The binder covers a patch of beta strands and adjoining loops on a phage head closure protein from Bacillota, possibly a single domain of that protein. The surface mixes hydrophobic side chains with polar and charged ones, and the binder is a nanobody. All structures and effects on binding described here are computed, and none has been measured.

Target sequence: MIQNLKHESYNDGILKYGNIKSKYTEGRRKIGEEFIPKGQLFYTEMSSRDTDILQASSMGYVIDLKLKVPYRPNISSKDKVQINDNIYDIKKFDSAKKKEIYLYLQKVGV

Starting nanobody: QVQLQESGGGLVQAGGSLRLSCAASGSVFSGNQVGWYRQAPGKQREFVAISDDDLIQYAGSVKGRFTISRDNAKNTVYLQMNSLEPEDTAVYYCNVLYDGKFYWGQGTQVTVSA

Modelled complex:
Amino acid sequence: MIQNLKHESYNDGILKYGNIKSKYTEGRRKIGEEFIPKGQLFYTEMSSRDTDILQASSMGYVIDLKLKVPYRPNISSKDKVQINDNIYDIKKFDSAKKKEIYLYLQKVGV
Amino acid sequence: QVQLQESGGGLVQAGGSLRLSCAASGSVFSGNQVGWYRQAPGKQREFVAISDDDLIQYAGSVKGRFTISRDNAKNTVYLQMNSLEPEDTAVYYCNVLYDGKFYWGQGTQVTVSA
Repeated sequence: MIQNLKHESYNDGILKYGNIKSKYTEGRRKIGEEFIPKGQLFYTEMSSRDTDILQASSMGYVIDLKLKVPYRPNISSKDKVQINDNIYDIKKFDSAKKKEIYLYLQKVGV
Repeated sequence: QVQLQESGGGLVQAGGSLRLSCAASGSVFSGNQVGWYRQAPGKQREFVAISDDDLIQYAGSVKGRFTISRDNAKNTVYLQMNSLEPEDTAVYYCNVLYDGKFYWGQGTQVTVSA
């Protein structure tokens, strides 16, 4: 029987989704950024398939994480995703059937 | 500004039930995501339940035993905990995402004896 349900729930964790806002001090431009959350979601980590890797390669990005989350109307492919201290871009957003969303994430370099 | 206070914790025997409450200083839960977390001694804080308008998620270890609910008129969120086991022993925290920021309560201790 199954089996990895508890493992997926525990091991998969929580993400925050939202926007990045630049931070400045005293009118001088500071290269600081602040993540402004719109929400958080429990996720299941998914394995990338060959077709996912092919598509990512043809579009010029790498899949660092593929995640499954519940559908939310306020999540957008333009949002950033934060997990722990890492920020990710959403490179592909698949929300067919408005039940679940598959997020294809690439870690932001800096 | 936003203040959260958990209550309802205590000592209970295995198989028992407790209902935790998270009271807010103002009308902050309506339309906003709320959550329950817990931290056992010597362990990392772990997710228990998340609720917003029409979505509720539970950690696998508590699904079927715990129920999150809210009473927006009382500015209160609840965690009904049934079939408690010693492994549920922890300090339980609530939070809310309000105006782009997470606010946390101080926590309430739950101890489940064998």

Numbering runs sequentially along each chain and follows no antibody scheme. Each step makes one or more swaps in the incumbent, the best design so far, and is compared with it.

Step 1 is G100K in CDR3, where the binder's Gly100 only grazes the target's Ile36 and Pro37. Predicted binding is essentially unchanged, so the incumbent stays. The lysine rests against Ile36, but this contact seems to add little.

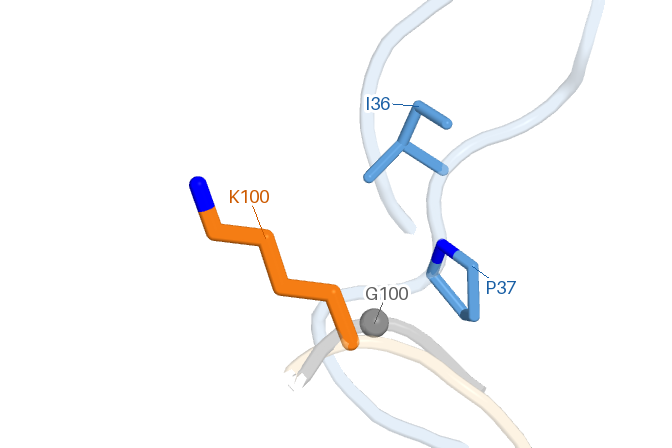
G100K beside the target's Ile36 and Pro37, with the old side chain in gray, the new one in orange and target residues in blue. Only one of the repeated predictions is pictured each time, with dashes for its possible hydrogen bonds; a bond that most other predictions lack is treated as absent in the text.

Step 2, L97F, replaces a CDR3 leucine that lies against the target's Pro37 and Lys38. The swap is predicted to impair binding severely and is dropped. No reliable pose emerges; perhaps a rigid ring cannot fit where the smaller leucine does.

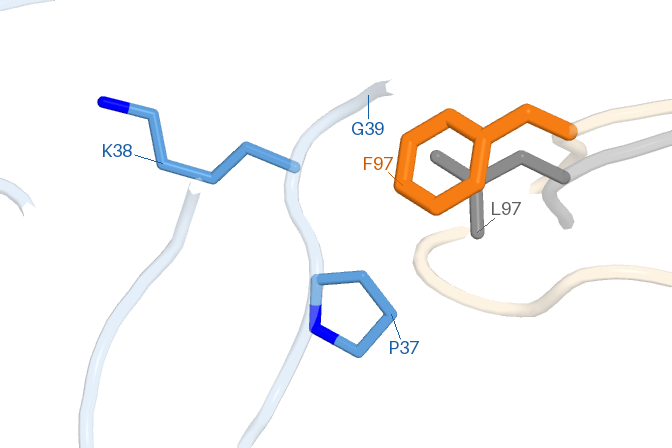
L97F with the target's Pro37, Lys38 and Gly39.

Step 3 tries G100P, again at the glycine that skims the target's Ile36 and Pro37. This is expected to hurt badly, and glycine stays. The complex cannot be modelled with confidence. Since lysine is tolerated, proline's constraint on the loop backbone is a likelier cause than the mere presence of a side chain.

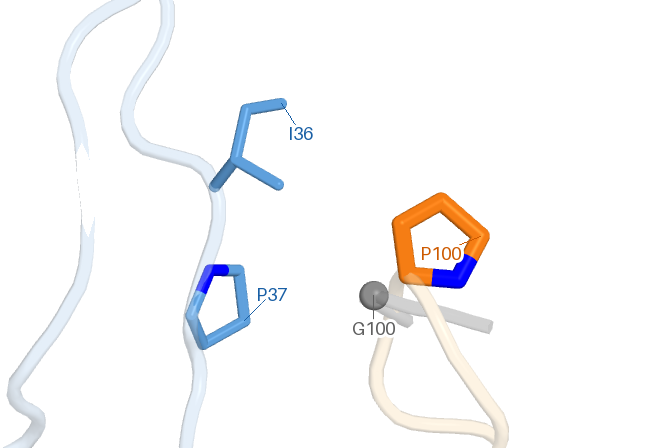
G100P near the target's Ile36 and Pro37.

Step 4 is G35T in CDR1, where the glycine has no lasting contact with the target. It is predicted to improve binding, and the variant becomes the incumbent. Thr35 hydrogen-bonds to the target's Gln40, already a partner of the binder's Gln33 and Tyr37, so the hydroxyl probably extends a polar network. The binder's Gln33 also settles against the target's Gly39, and its Asp52 against Arg72.

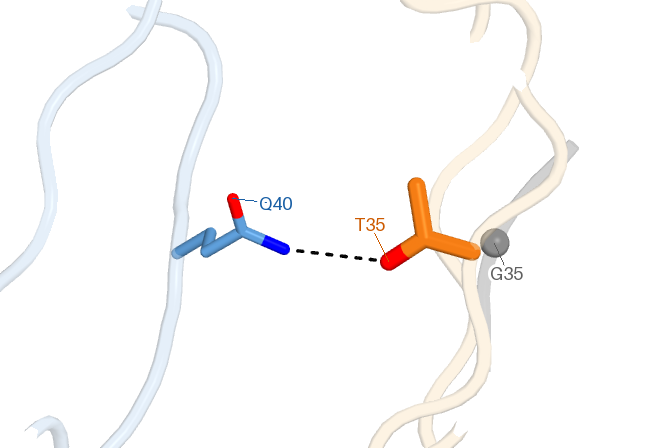
G35T with the target's Gln40.

Step 5, I50G, removes a CDR2 side chain lying on the target's Gln40, Leu41 and Phe42. The swap is expected to hurt and is not kept. Glycine makes no stable contact and likely leaves a cavity, which a new hydrogen bond from the binder's Asn95 to Gln40 does not offset.

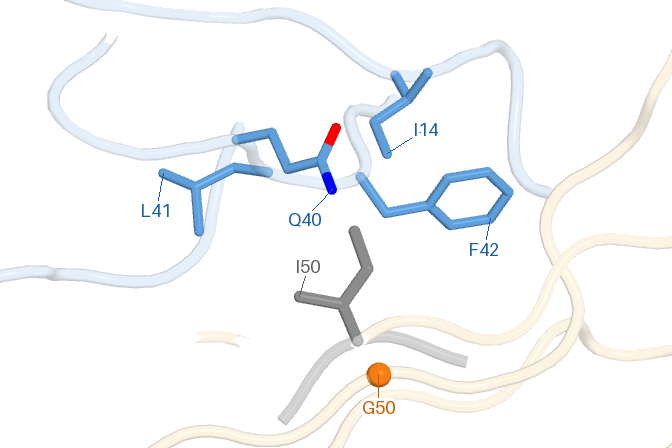
I50G with the target's Ile14, Gln40, Leu41 and Phe42.

In step 6, F102A trims the CDR3 ring that covers the target's Lys16, Pro37 and Gln40. Binding is predicted to be impaired, so phenylalanine remains. Alanine loses those contacts, which suggests that the ring usefully buries the proline and the nonpolar stems of its neighbors.

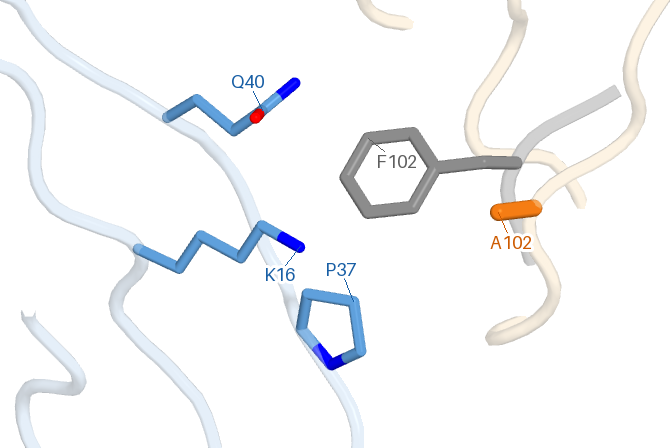
F102A with the target's Lys16, Pro37 and Gln40.

Step 7 puts a ring, through G100Y, on the glycine bordering the target's Ile36 and Pro37. No real change in binding is expected, and the incumbent stands. Tyrosine leans on Ile36 as lysine does, so this edge of the site appears to offer room but little reward.

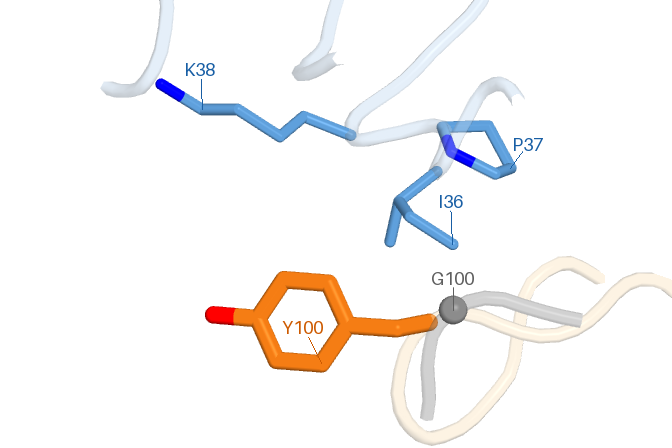
G100Y with the target's Ile36, Pro37 and Lys38.

Step 8 combines I50D, L97F and F102W. On the target, the old isoleucine touches Gln40, Leu41 and Phe42, the leucine Pro37 and Lys38, and the phenylalanine Lys16, Pro37 and Gln40. The set is expected to hurt greatly and is discarded. There is no trustworthy pose. Burying an aspartate may be costly, but L97F alone has a similar effect, so the other swaps cannot be judged.

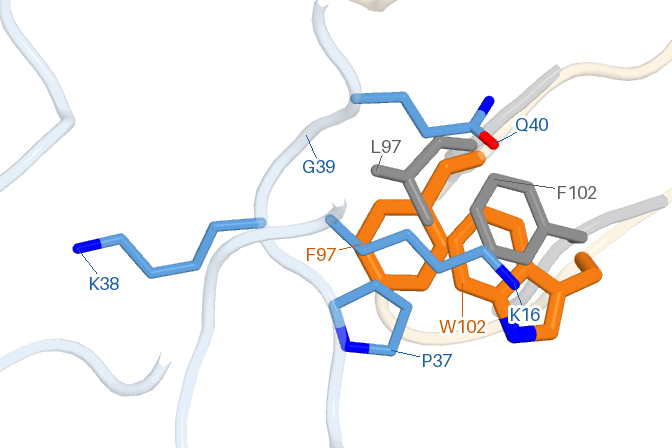
F102W and L97F, laid onto the earlier design's pose, with the target's Lys16, Pro37, Lys38, Gly39 and Gln40.

Step 9 brings together Q33L, G100W and F102P. The CDR1 glutamine touches the target's Gly39 and Gln40 and hydrogen-bonds to the latter's backbone; the glycine brushes Ile36 and Pro37, and the phenylalanine covers Lys16, Pro37 and Gln40. The prediction is sharply impaired binding, and none of the swaps is kept. Again the pose is unresolved. Losing a polar side chain, losing a ring or reshaping CDR3 could each contribute.

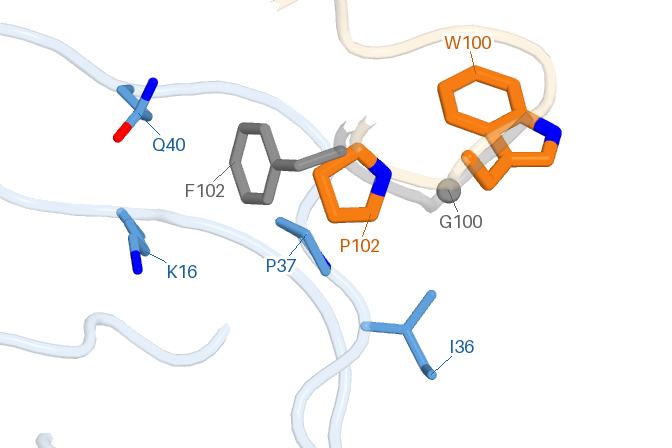
G100W and F102P, laid onto the earlier design's pose, with the target's Lys16, Ile36, Pro37 and Gln40.

Step 10, A59F, enlarges a CDR2 alanine that touches the target's Phe42. This is expected to help, and it joins Thr35 in the incumbent. The ring spans the target's Asn11, Gly13 and Phe42, plausibly because glycine leaves a flat surface open to it. The binder's Asp54 and Leu55 also pick up the target's Gln3, the former through a backbone hydrogen bond.

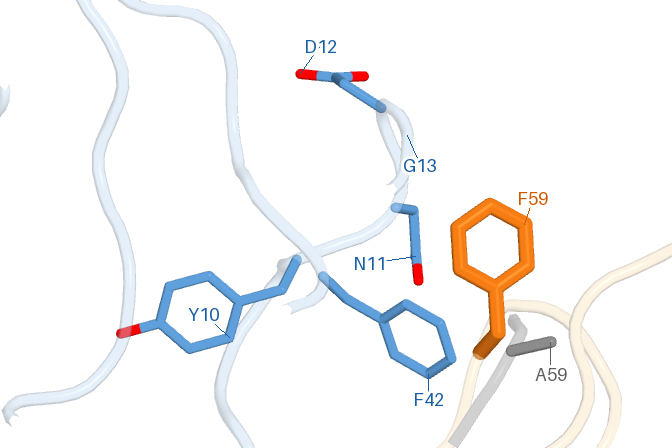
A59F with the target's Tyr10, Asn11, Asp12, Gly13 and Phe42.

Step 11 is D52W, at a CDR2 aspartate that forms a salt bridge with the target's Arg72. Predicted binding holds about level, and the swap is not adopted. Tryptophan reaches the target's Tyr17, Gly39, Arg72 and Asn74, while the binder's Asp53 pairs with the arginine. The binder's Gln33 and Ile50 give up some packing, however, so gains and losses may cancel.

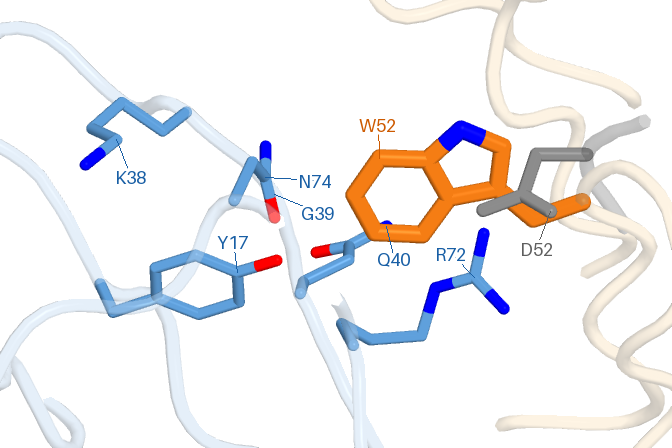
D52W with the target's Tyr17, Lys38, Gly39, Gln40, Arg72 and Asn74.

Step 12, L55T, shortens a CDR2 leucine resting on the target's Gln3, Leu5, Pro70 and Arg72. A large impairment of binding is predicted, so leucine stays. The nanobody shifts, leaving threonine against the target's Pro73 and breaking the bond from the binder's Thr35 to Gln40. Leucine's nonpolar reach probably helps hold the pose.

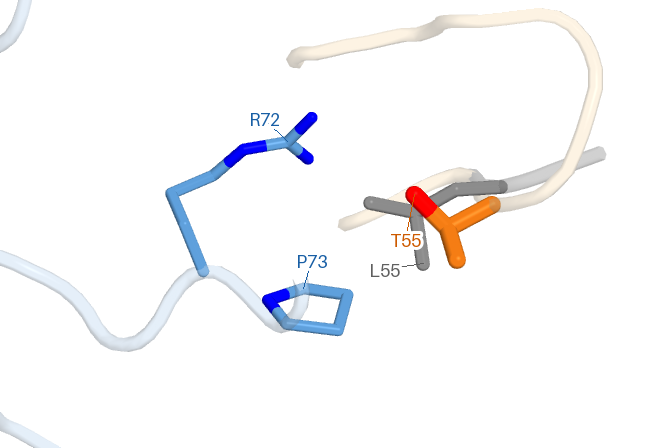
L55T, with the old binder laid onto the new pose, beside the target's Arg72 and Pro73.

In step 13, I50F replaces the isoleucine now seated among the target's Ile14, Gln40, Leu41 and Phe42. The swap is expected to hurt considerably and is set aside. The ring retains only Leu41, and the binder loses contacts with the target's Gln3 and Asn11. With glycine also disfavored, the space seems sized for a medium aliphatic side chain.

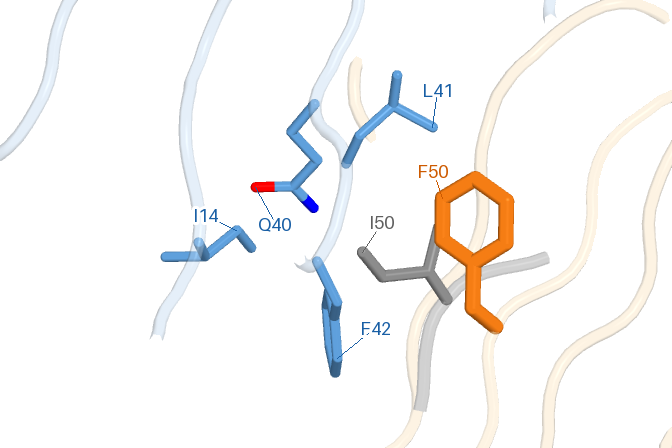
I50F with the target's Ile14, Gln40, Leu41 and Phe42.

Step 14 combines F29L, Q33N and D52W. In CDR1, Phe29 has no persistent target contact, while Gln33 touches the target's Gly39 and Gln40 and bonds to the Gln40 backbone; the binder's Asp52 pairs with Arg72. Together the swaps are predicted to improve binding, and all enter the incumbent. Leu29 stays off the target, Asn33 keeps the backbone bond, and Trp52 covers the target's Tyr17, Gly39, Leu41, Arg72 and Asn74. The binder's Asn95 gains a hydrogen bond to Gln40. D52W alone is neutral, so the shorter asparagine may make room for it, but no swap can be credited separately.

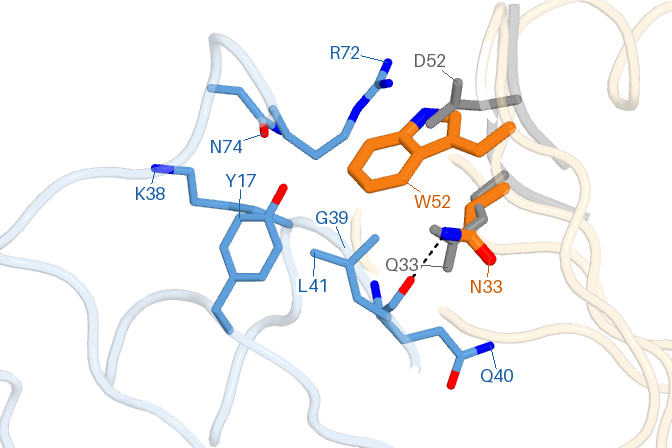
D52W and Q33N with the target's Tyr17, Lys38, Gly39, Gln40, Leu41, Arg72 and Asn74.

Step 15, F59L, exchanges the CDR2 ring lying across the target's Asn11, Asp12, Gly13 and Phe42. It is expected to hurt, and the incumbent keeps its phenylalanine. Leucine only brushes Asn11 and Phe42, and the binder's Phe47 loses the target's Gly13. Like alanine, leucine apparently lacks the breadth for this patch.

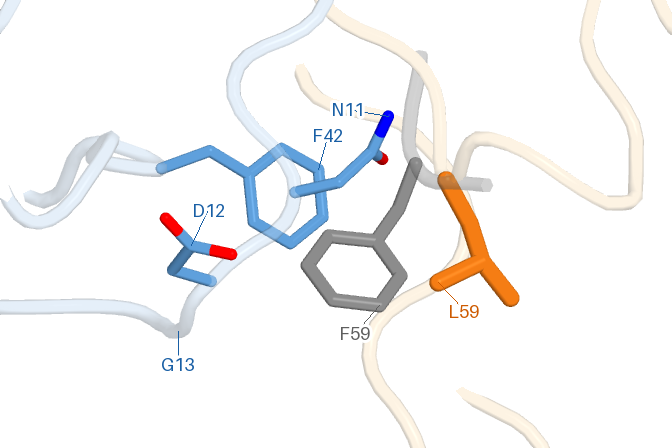
F59L with the target's Asn11, Asp12, Gly13 and Phe42.

Step 16 applies T35G, W52D and F59A. The threonine bonds to the target's Gln40, the tryptophan covers Tyr17, Gly39, Leu41, Arg72 and Asn74, and the phenylalanine spans Asn11, Asp12, Gly13 and Phe42. These reversions are predicted to impair binding heavily and are rejected. The binder's Asp52 regains its salt bridge, but Gly35 loses contact and Ala59 scarcely reaches the target. That fits the earlier steps, though the loss cannot be divided among the swaps.

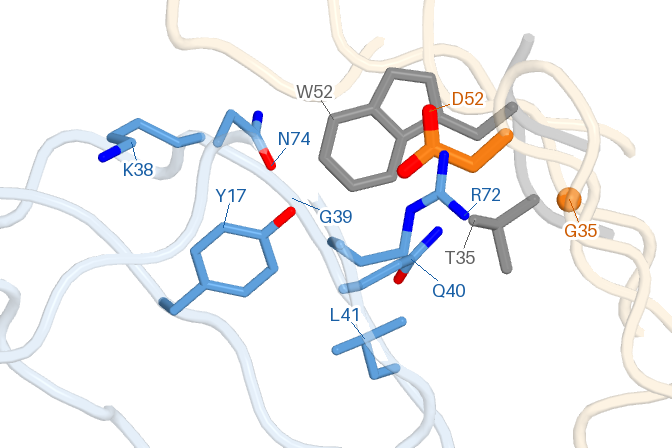
W52D and T35G with the target's Tyr17, Lys38, Gly39, Gln40, Leu41, Arg72 and Asn74.

The best design overall is the incumbent from step 14, carrying F29L, Q33N, G35T, D52W and A59F. It is predicted to bind far better than the start, with moderate confidence in the modelled interface.

Final nanobody: QVQLQESGGGLVQAGGSLRLSCAASGSVLSGNNVTWYRQAPGKQREFVAISWDDLIQYFGSVKGRFTISRDNAKNTVYLQMNSLEPEDTAVYYCNVLYDGKFYWGQGTQVTVSA

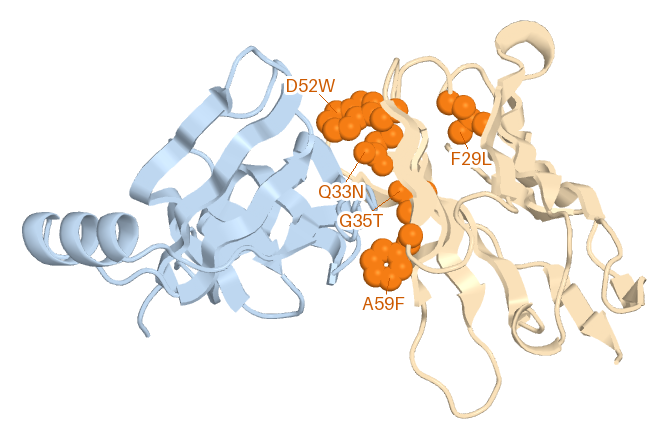
The whole final complex, with the target in pale blue, the binder in pale orange and side chains that differ from the start as orange spheres.

The predictions favor a binder that surrounds the target's Gln40 with neutral hydrogen-bonding groups: Thr35, Tyr37 and Asn95, with Asn33 engaging its backbone. Around that center they favor rings at binder position 59, over the target's Gly13 and Phe42, and at 102, over Lys16 and Pro37. Medium aliphatic side chains suit position 50 against the target's Leu41 and Phe42, 55 against Pro70 and Arg72, and 97 against Pro37 and Lys38. Trp52 is favored only in company with Leu29 and Asn33, in a design where the binder's Asp54 still pairs with the target's Arg72. Lysine or tyrosine at binder position 100 offers no predicted gain. The changes to avoid are proline there, phenylalanine at 50 or 97, and smaller side chains at 50, 55, 59 or 102.